A proline sits in a loop of our target, a DUF1488 domain-containing protein from Burkholderiales, offering its nonpolar ring to anything that docks there. Facing it is a minibinder of 73 residues. Every structure and verdict here comes from computation, with no affinity ever measured.

Here is the target: MPQPAFWHDDSGSVRFWVMVDGNAVGASVSRQTLHHRFMPGRTDDDQPLATYTAHADLLHDAVRRRVATGSIEPVMLREHDLPQPPR

And here is the starting binder: MKYLNEDYNAMKMTDKELVGLYDLFLEVFLRVLDKVEKAGKATKQDIEKLEYSSFNLGPIAAVLVRNFKKRNQ

That proline is target Pro74, with Ile72, Glu73 and Met76 nearby. The binder meets it with Leu24, Phe25 and Val28 from its first helix and Tyr52 from its second, while Asp7, in a binder loop, pairs with target Arg66. We compare each mutant with the best design so far, which we call the parent.

## Mutant 1: L24I

For L24I, the predicted call is far better. In the first helix, leucine rests against target Arg15, Ser28, Pro74 and Met76; isoleucine keeps Arg15 and Pro74 and trades the others for His8. The binder shifts, its Lys16 gaining a salt bridge to target Asp9 while its Asp7 and Tyr8 give up hydrogen bonds. Branching nearer the backbone may suit this surface better. This becomes the parent.

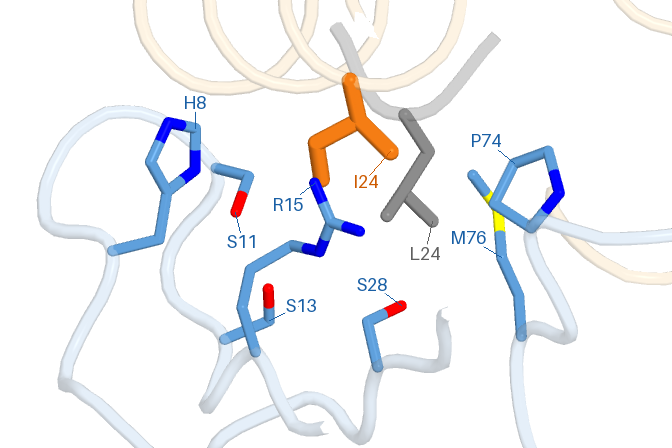
L24I, old side chain gray and new orange, with target residues in blue, including His8, Arg15, Pro74 and Met76. Here and below, any dashes link polar atoms that lie close in one sampled model; only those that persist from model to model count as bonds in the text.

## Mutant 2: N5S

The computed effect of N5S is improved engagement. Neither asparagine nor serine at this loop position holds a lasting contact with the target. Nearby, binder Asp7 exchanges a salt bridge with target Arg78 for a hydrogen bond to the Met76 backbone, so the benefit may come indirectly, through the shape of the loop. We carry Ser5 forward.

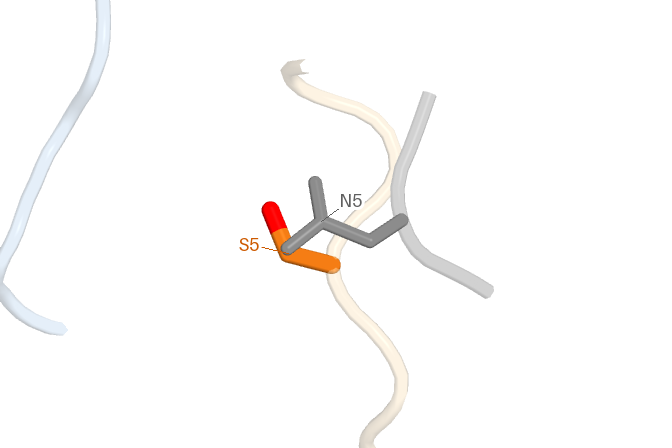
N5S, with no target residue near enough to draw.

## Mutant 3: G20K

With G20K in place, predicted binding falls sharply. Glycine in the first helix only grazes target His8, Asp10 and Ser11. Lysine presses against the latter two, but binder Lys16 loses its bridge to target Asp9, and binder Ile24 loses target His8. A long side chain here probably crowds out its neighbours, and we keep glycine.

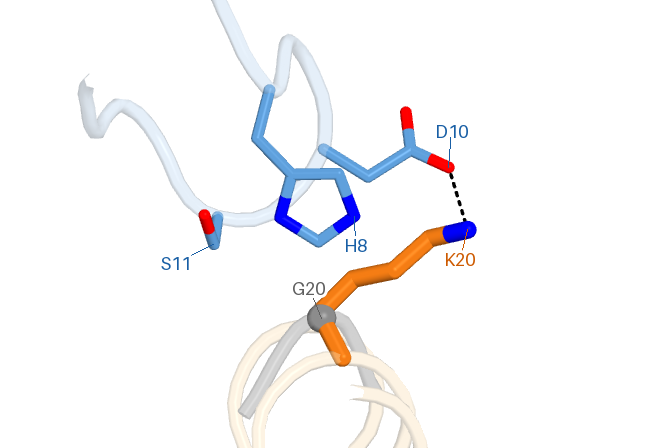
G20K beside target His8, Asp10 and Ser11.

## Mutant 4: E27D

From what the model says, E27D likely has no effect on binding. Either acid reaches from the first helix to form a salt bridge with target Arg15, so the shorter one seems sufficient. Binder Asp23 loses its hydrogen bond to target His8 and now sits near the like charge of Asp10, at no evident net cost. The parent stays.

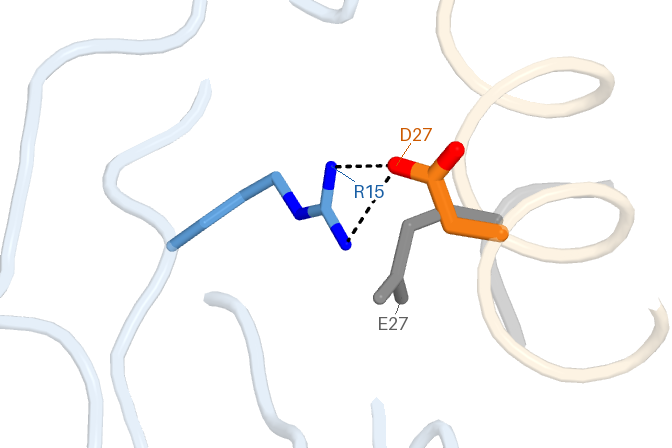
E27D opposite target Arg15.

## Mutant 5: L21V/V28F/K49R

The prediction places L21V/V28F/K49R about level with the parent. In the first helix, Val21 still touches target Met76, and Phe28 still covers target Glu73 and Pro74. In the second, Arg49 drops the salt bridge that lysine makes with Glu73 and only brushes target Ile72. Gains and losses may cancel, but we cannot separate them, and none of these replacements is kept.

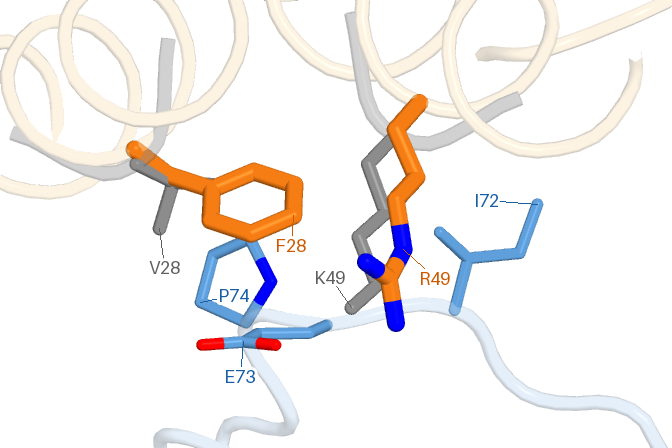
V28F and K49R with target Ile72, Glu73 and Pro74.

## Mutant 6: D7E/L21V/Q45I

With D7E/L21V/Q45I, the binder is expected to bind less tightly. Its Glu7 preserves aspartate's links to target Arg66 and Met76, and its Val21 remains on Met76. Ile45, in the second helix, gives up only a glancing touch on target Asn23. These contacts do not explain the loss, and no single replacement can be blamed. We keep the parent.

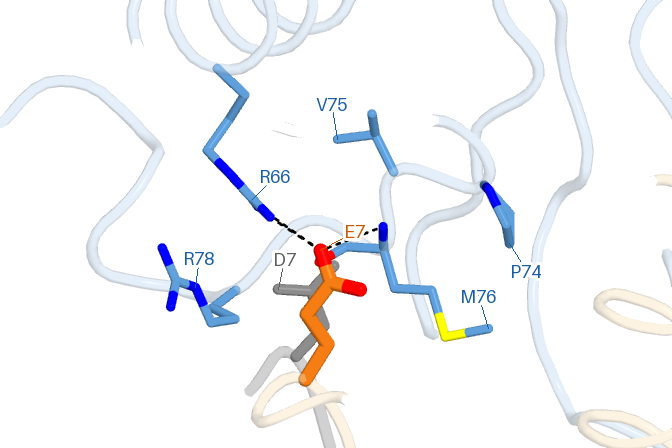
D7E among target residues including Arg66, Met76 and Arg78.

## Mutant 7: F25M

For F25M, the modelled verdict is worse. Phenylalanine in the first helix spans target Pro74 and Met76, whereas methionine reaches only Pro74. The binder moves, its Asp7 leaving Met76 for target Ser71 and Arg78, and its Lys16 losing the bridge to target Asp9. The broad, rigid ring may help seat the helix, and it stays.

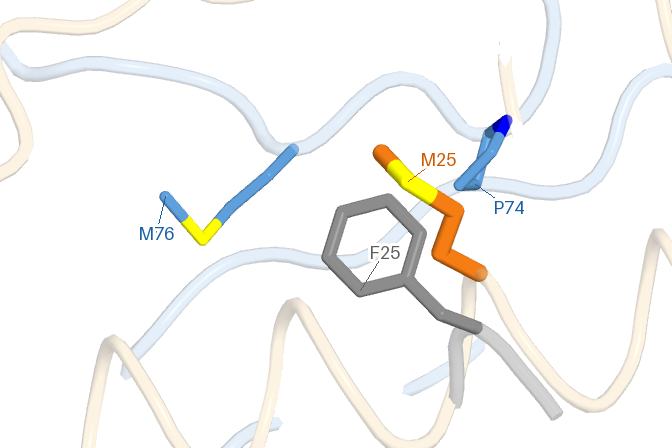
F25M against target Pro74 and Met76.

## Mutant 8: K12E

K12E leaves predicted engagement comparable to the parent's. This reverses a charge in a binder loop, but neither lysine nor glutamate makes a persistent contact with the target, which probably explains the indifference. The parent is unchanged.

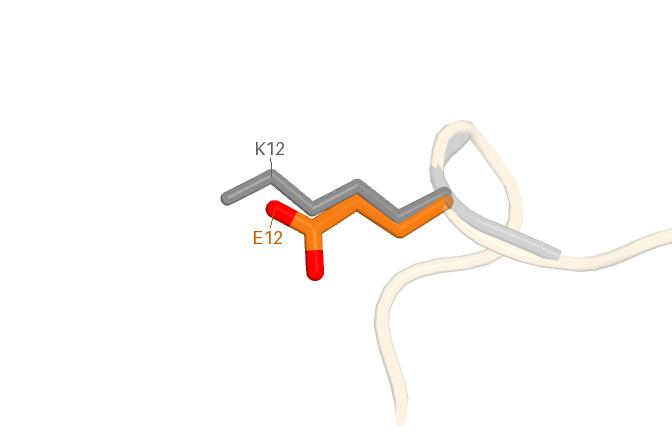
K12E, with no target residue within drawing distance.

## Mutant 9: K12E/E27D/P59L

With K12E/E27D/P59L in place, predicted binding rises. Binder Asp27 retains the bridge to target Arg15, while positions 12 and 59 have no stable target contact before or after. K12E and E27D are each neutral alone, which points to P59L or to the combination. Proline lacks the backbone hydrogen that helices use for bonding, so leucine might steady the second helix, though the contacts themselves offer no explanation. All three replacements enter the parent.

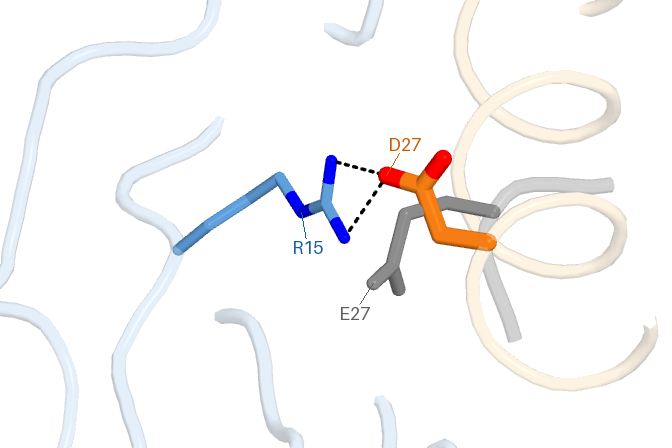
E27D, one replacement in this mutant, with target Arg15.

## Mutant 10: D7Q

The model suggests that D7Q likely diminishes binding. Glutamine in this binder loop lies against target Arg66, Val75 and Met76 and hydrogen-bonds to the backbone of Pro74 and Met76. But aspartate's salt bridge with Arg66 becomes a hydrogen bond from a neutral amide. The charge appears to be worth more than the added contacts, so Asp7 stays.

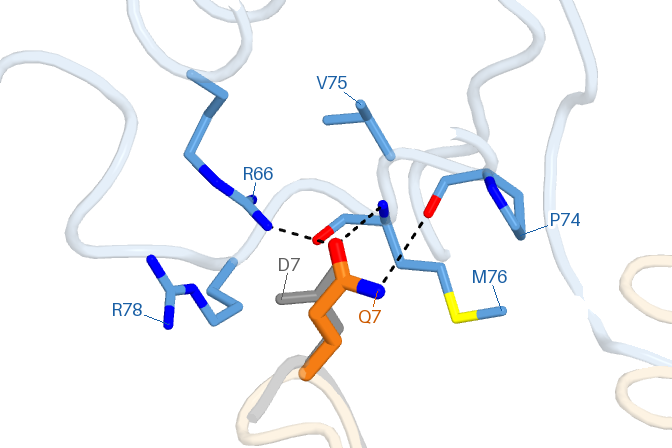
D7Q with target Arg66, Pro74, Val75, Met76 and Arg78.

## Mutant 11: Y52M

The calculation puts Y52M far below the parent. From the second helix, tyrosine lies across target Ile72, Glu73 and Pro74. Methionine keeps Ile72 and Pro74 but loses Glu73. A flexible chain is probably a poor substitute for a flat ring over this stretch of loop, and we retain tyrosine.

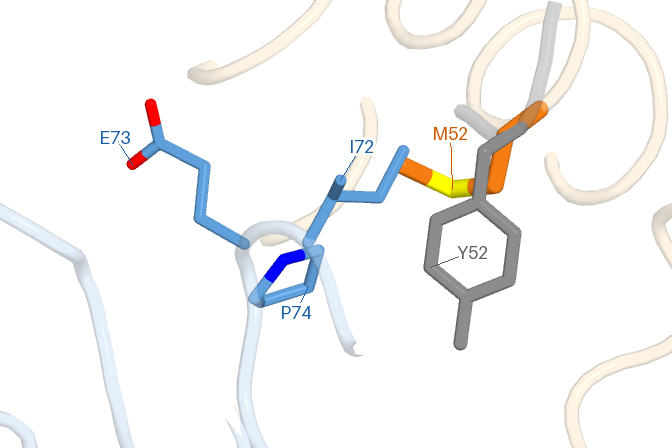
Y52M facing target Ile72, Glu73 and Pro74.

## Mutant 12: Y52R

With Y52R, we expect much weaker binding. Arginine hydrogen-bonds to the backbone of target Ile72, Glu73 and Pro74, but of tyrosine's packing it preserves only that against Ile72. Binder Asp7 and Ile24 each lose a contact with target Met76 too. Polar bonds apparently cannot make up for the ring's coverage. The parent stands.

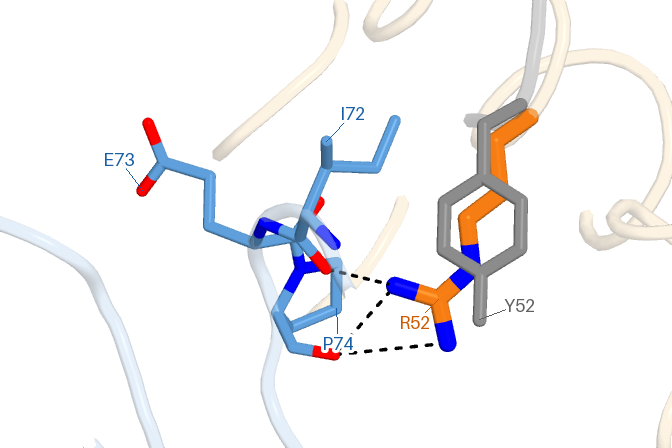
Y52R alongside target Ile72, Glu73 and Pro74.

## Mutant 13: D23K

For D23K, the computed call is worse. Aspartate in the first helix sits close to target Asp10, and lysine turns that pairing of like charges into a salt bridge. You might think that would help, and the contacts do not tell us why it doesn't. We keep Asp23.

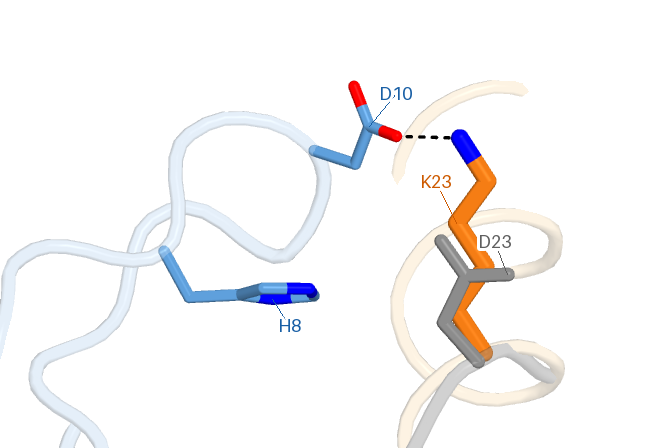
D23K near target His8 and Asp10.

## Mutant 14: D7Y

The predicted effect of D7Y is reduced engagement. Tyrosine leans on target Arg66 and Arg78 and hydrogen-bonds to Arg66, but the salt bridge and aspartate's contacts with target Met76 are gone. Binder Ile24 also comes off Met76. Bulk seems no substitute for charge in this loop, so the parent remains.

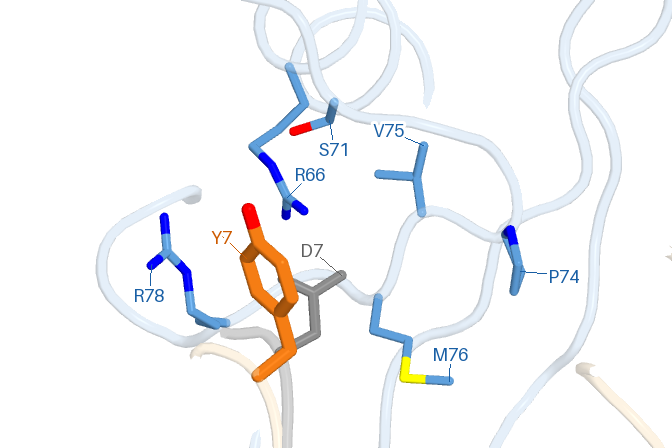
D7Y among target residues including Arg66, Met76 and Arg78.

## Mutant 15: N9D/I24A/N56H

With N9D/I24A/N56H in place, modelled binding drops steeply. Loop position 9 and second-helix position 56 have no lasting target contact in either form. Binder Ile24 by now touches target His8, Arg15, Pro74 and Met76, while alanine just skims Arg15 and Pro74. That lost packing is the likeliest cause, although this mutant does not isolate it. We carry none of these forward.

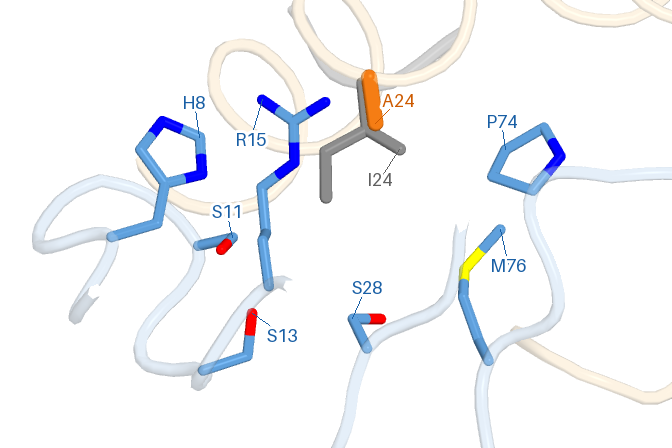
I24A with target residues including His8, Arg15, Pro74 and Met76.

## Mutant 16: D7V

According to the model, D7V likely weakens binding a great deal. Valine still touches target Met76, but its hydrocarbon side chain can neither pair with target Arg66 nor hydrogen-bond to the Met76 backbone. Nonpolar contact alone seems too little to anchor this loop. Aspartate stays.

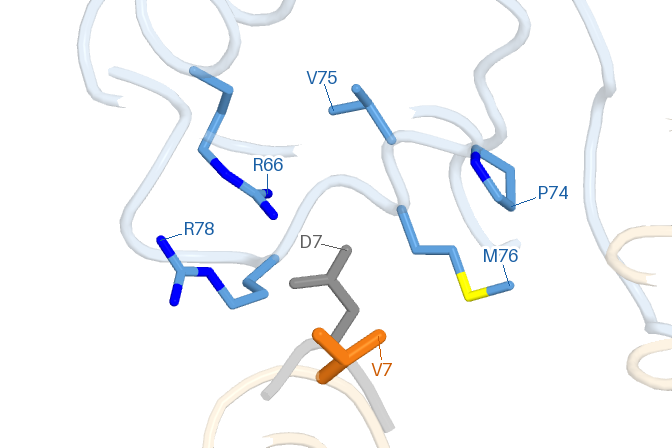
D7V with nearby target residues, including Arg66 and Met76.

## Mutant 17: D7P

The prediction ranks D7P below the parent. Proline makes no sustained contact, giving up aspartate's links to target Arg66 and Met76, which fits the idea of a lost anchor. The contacts do not explain why it fares less badly than valine. Again we keep the parent.

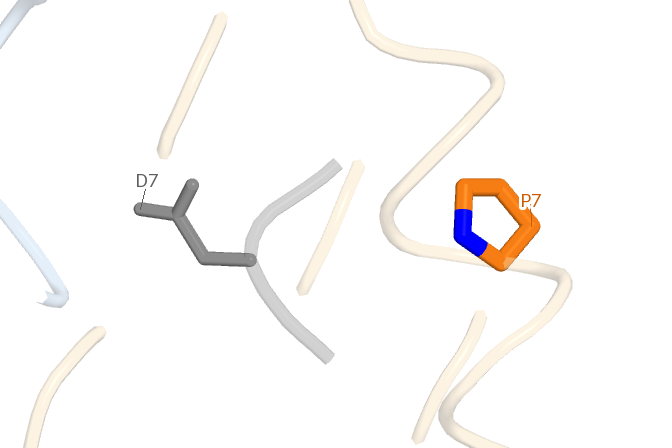
D7P, with the old binder laid onto the new pose and no target residue close enough to draw.

## Mutant 18: Y8M

With Y8M, the binder is expected to hold less tightly. Tyrosine in this loop scarcely reaches target Met76, and methionine settles against it. Next door, however, binder Asp7 loses both its bridge to target Arg66 and its hold on Met76. The local gain seems to displace a more valuable neighbour, and Tyr8 stays.

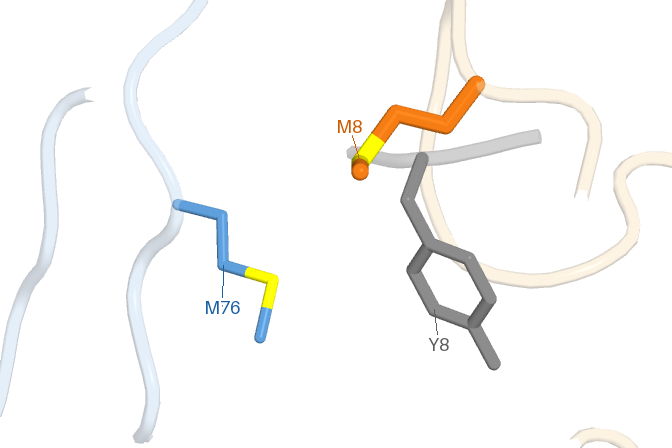
Y8M next to target Met76.

## Mutant 19: E17N/D23N/F25I

For E17N/D23N/F25I, all in the first helix, the predicted call is far worse. Where glutamate only grazes the target, Asn17 makes a backbone-to-backbone hydrogen bond with target Asp10 and touches Ser11. Binder Asn23 removes the like charge near Asp10. But binder Ile25 lacks phenylalanine's contact with target Met76, and binder Asp7 and Ile24 lose contacts there too. That echoes F25M, though we cannot assign the whole loss to position 25. The parent stands.

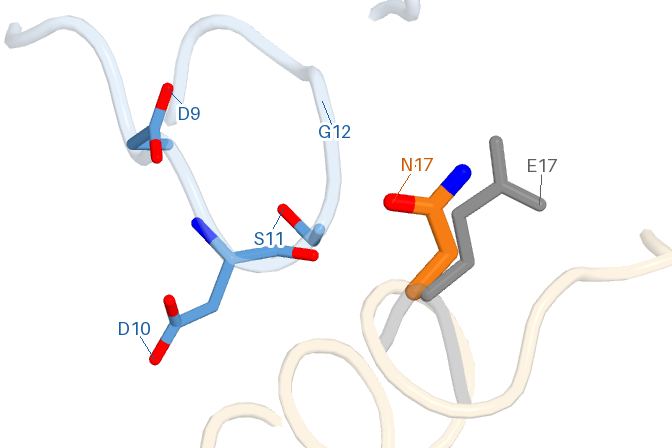
E17N with target Asp9, Asp10, Ser11 and Gly12.

## What this target wants

The best design overall is mutant 9, which carries N5S/K12E/L24I/E27D/P59L. It is predicted to bind far better than the start, with a confidently modelled interface.

Here is its sequence: MKYLSEDYNAMEMTDKELVGLYDIFLDVFLRVLDKVEKAGKATKQDIEKLEYSSFNLGLIAAVLVRNFKKRNQ

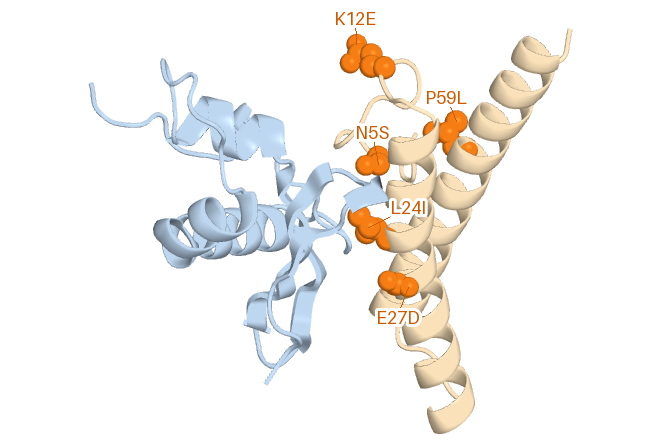
The final complex, target pale blue and binder pale orange, with side chains that differ from the start as orange spheres.

The predictions favor close, shaped packing around target Pro74 and Met76. On the binder, that means isoleucine at 24, phenylalanine at 25 and tyrosine at 52, with Leu21 and Val28 filling in alongside. They also favor aspartate at binder position 7, pairing with target Arg66 and bonding to the Met76 backbone, with serine nearby at 5.

Around that core, the modelled charges match: binder Lys16 meets target Asp9, either acid at binder position 27 meets target Arg15, and binder Arg31 and Lys49 meet target Glu73.

The predictions argue against removing the charge at binder position 7, giving up the rings at 25 and 52, and probably shrinking 24. They also disfavor lysine at 20 or 23 and methionine at 8, although each adds a contact. What they reward is a binder that keeps the target's proline loop covered and its own aspartate anchored on target Arg66.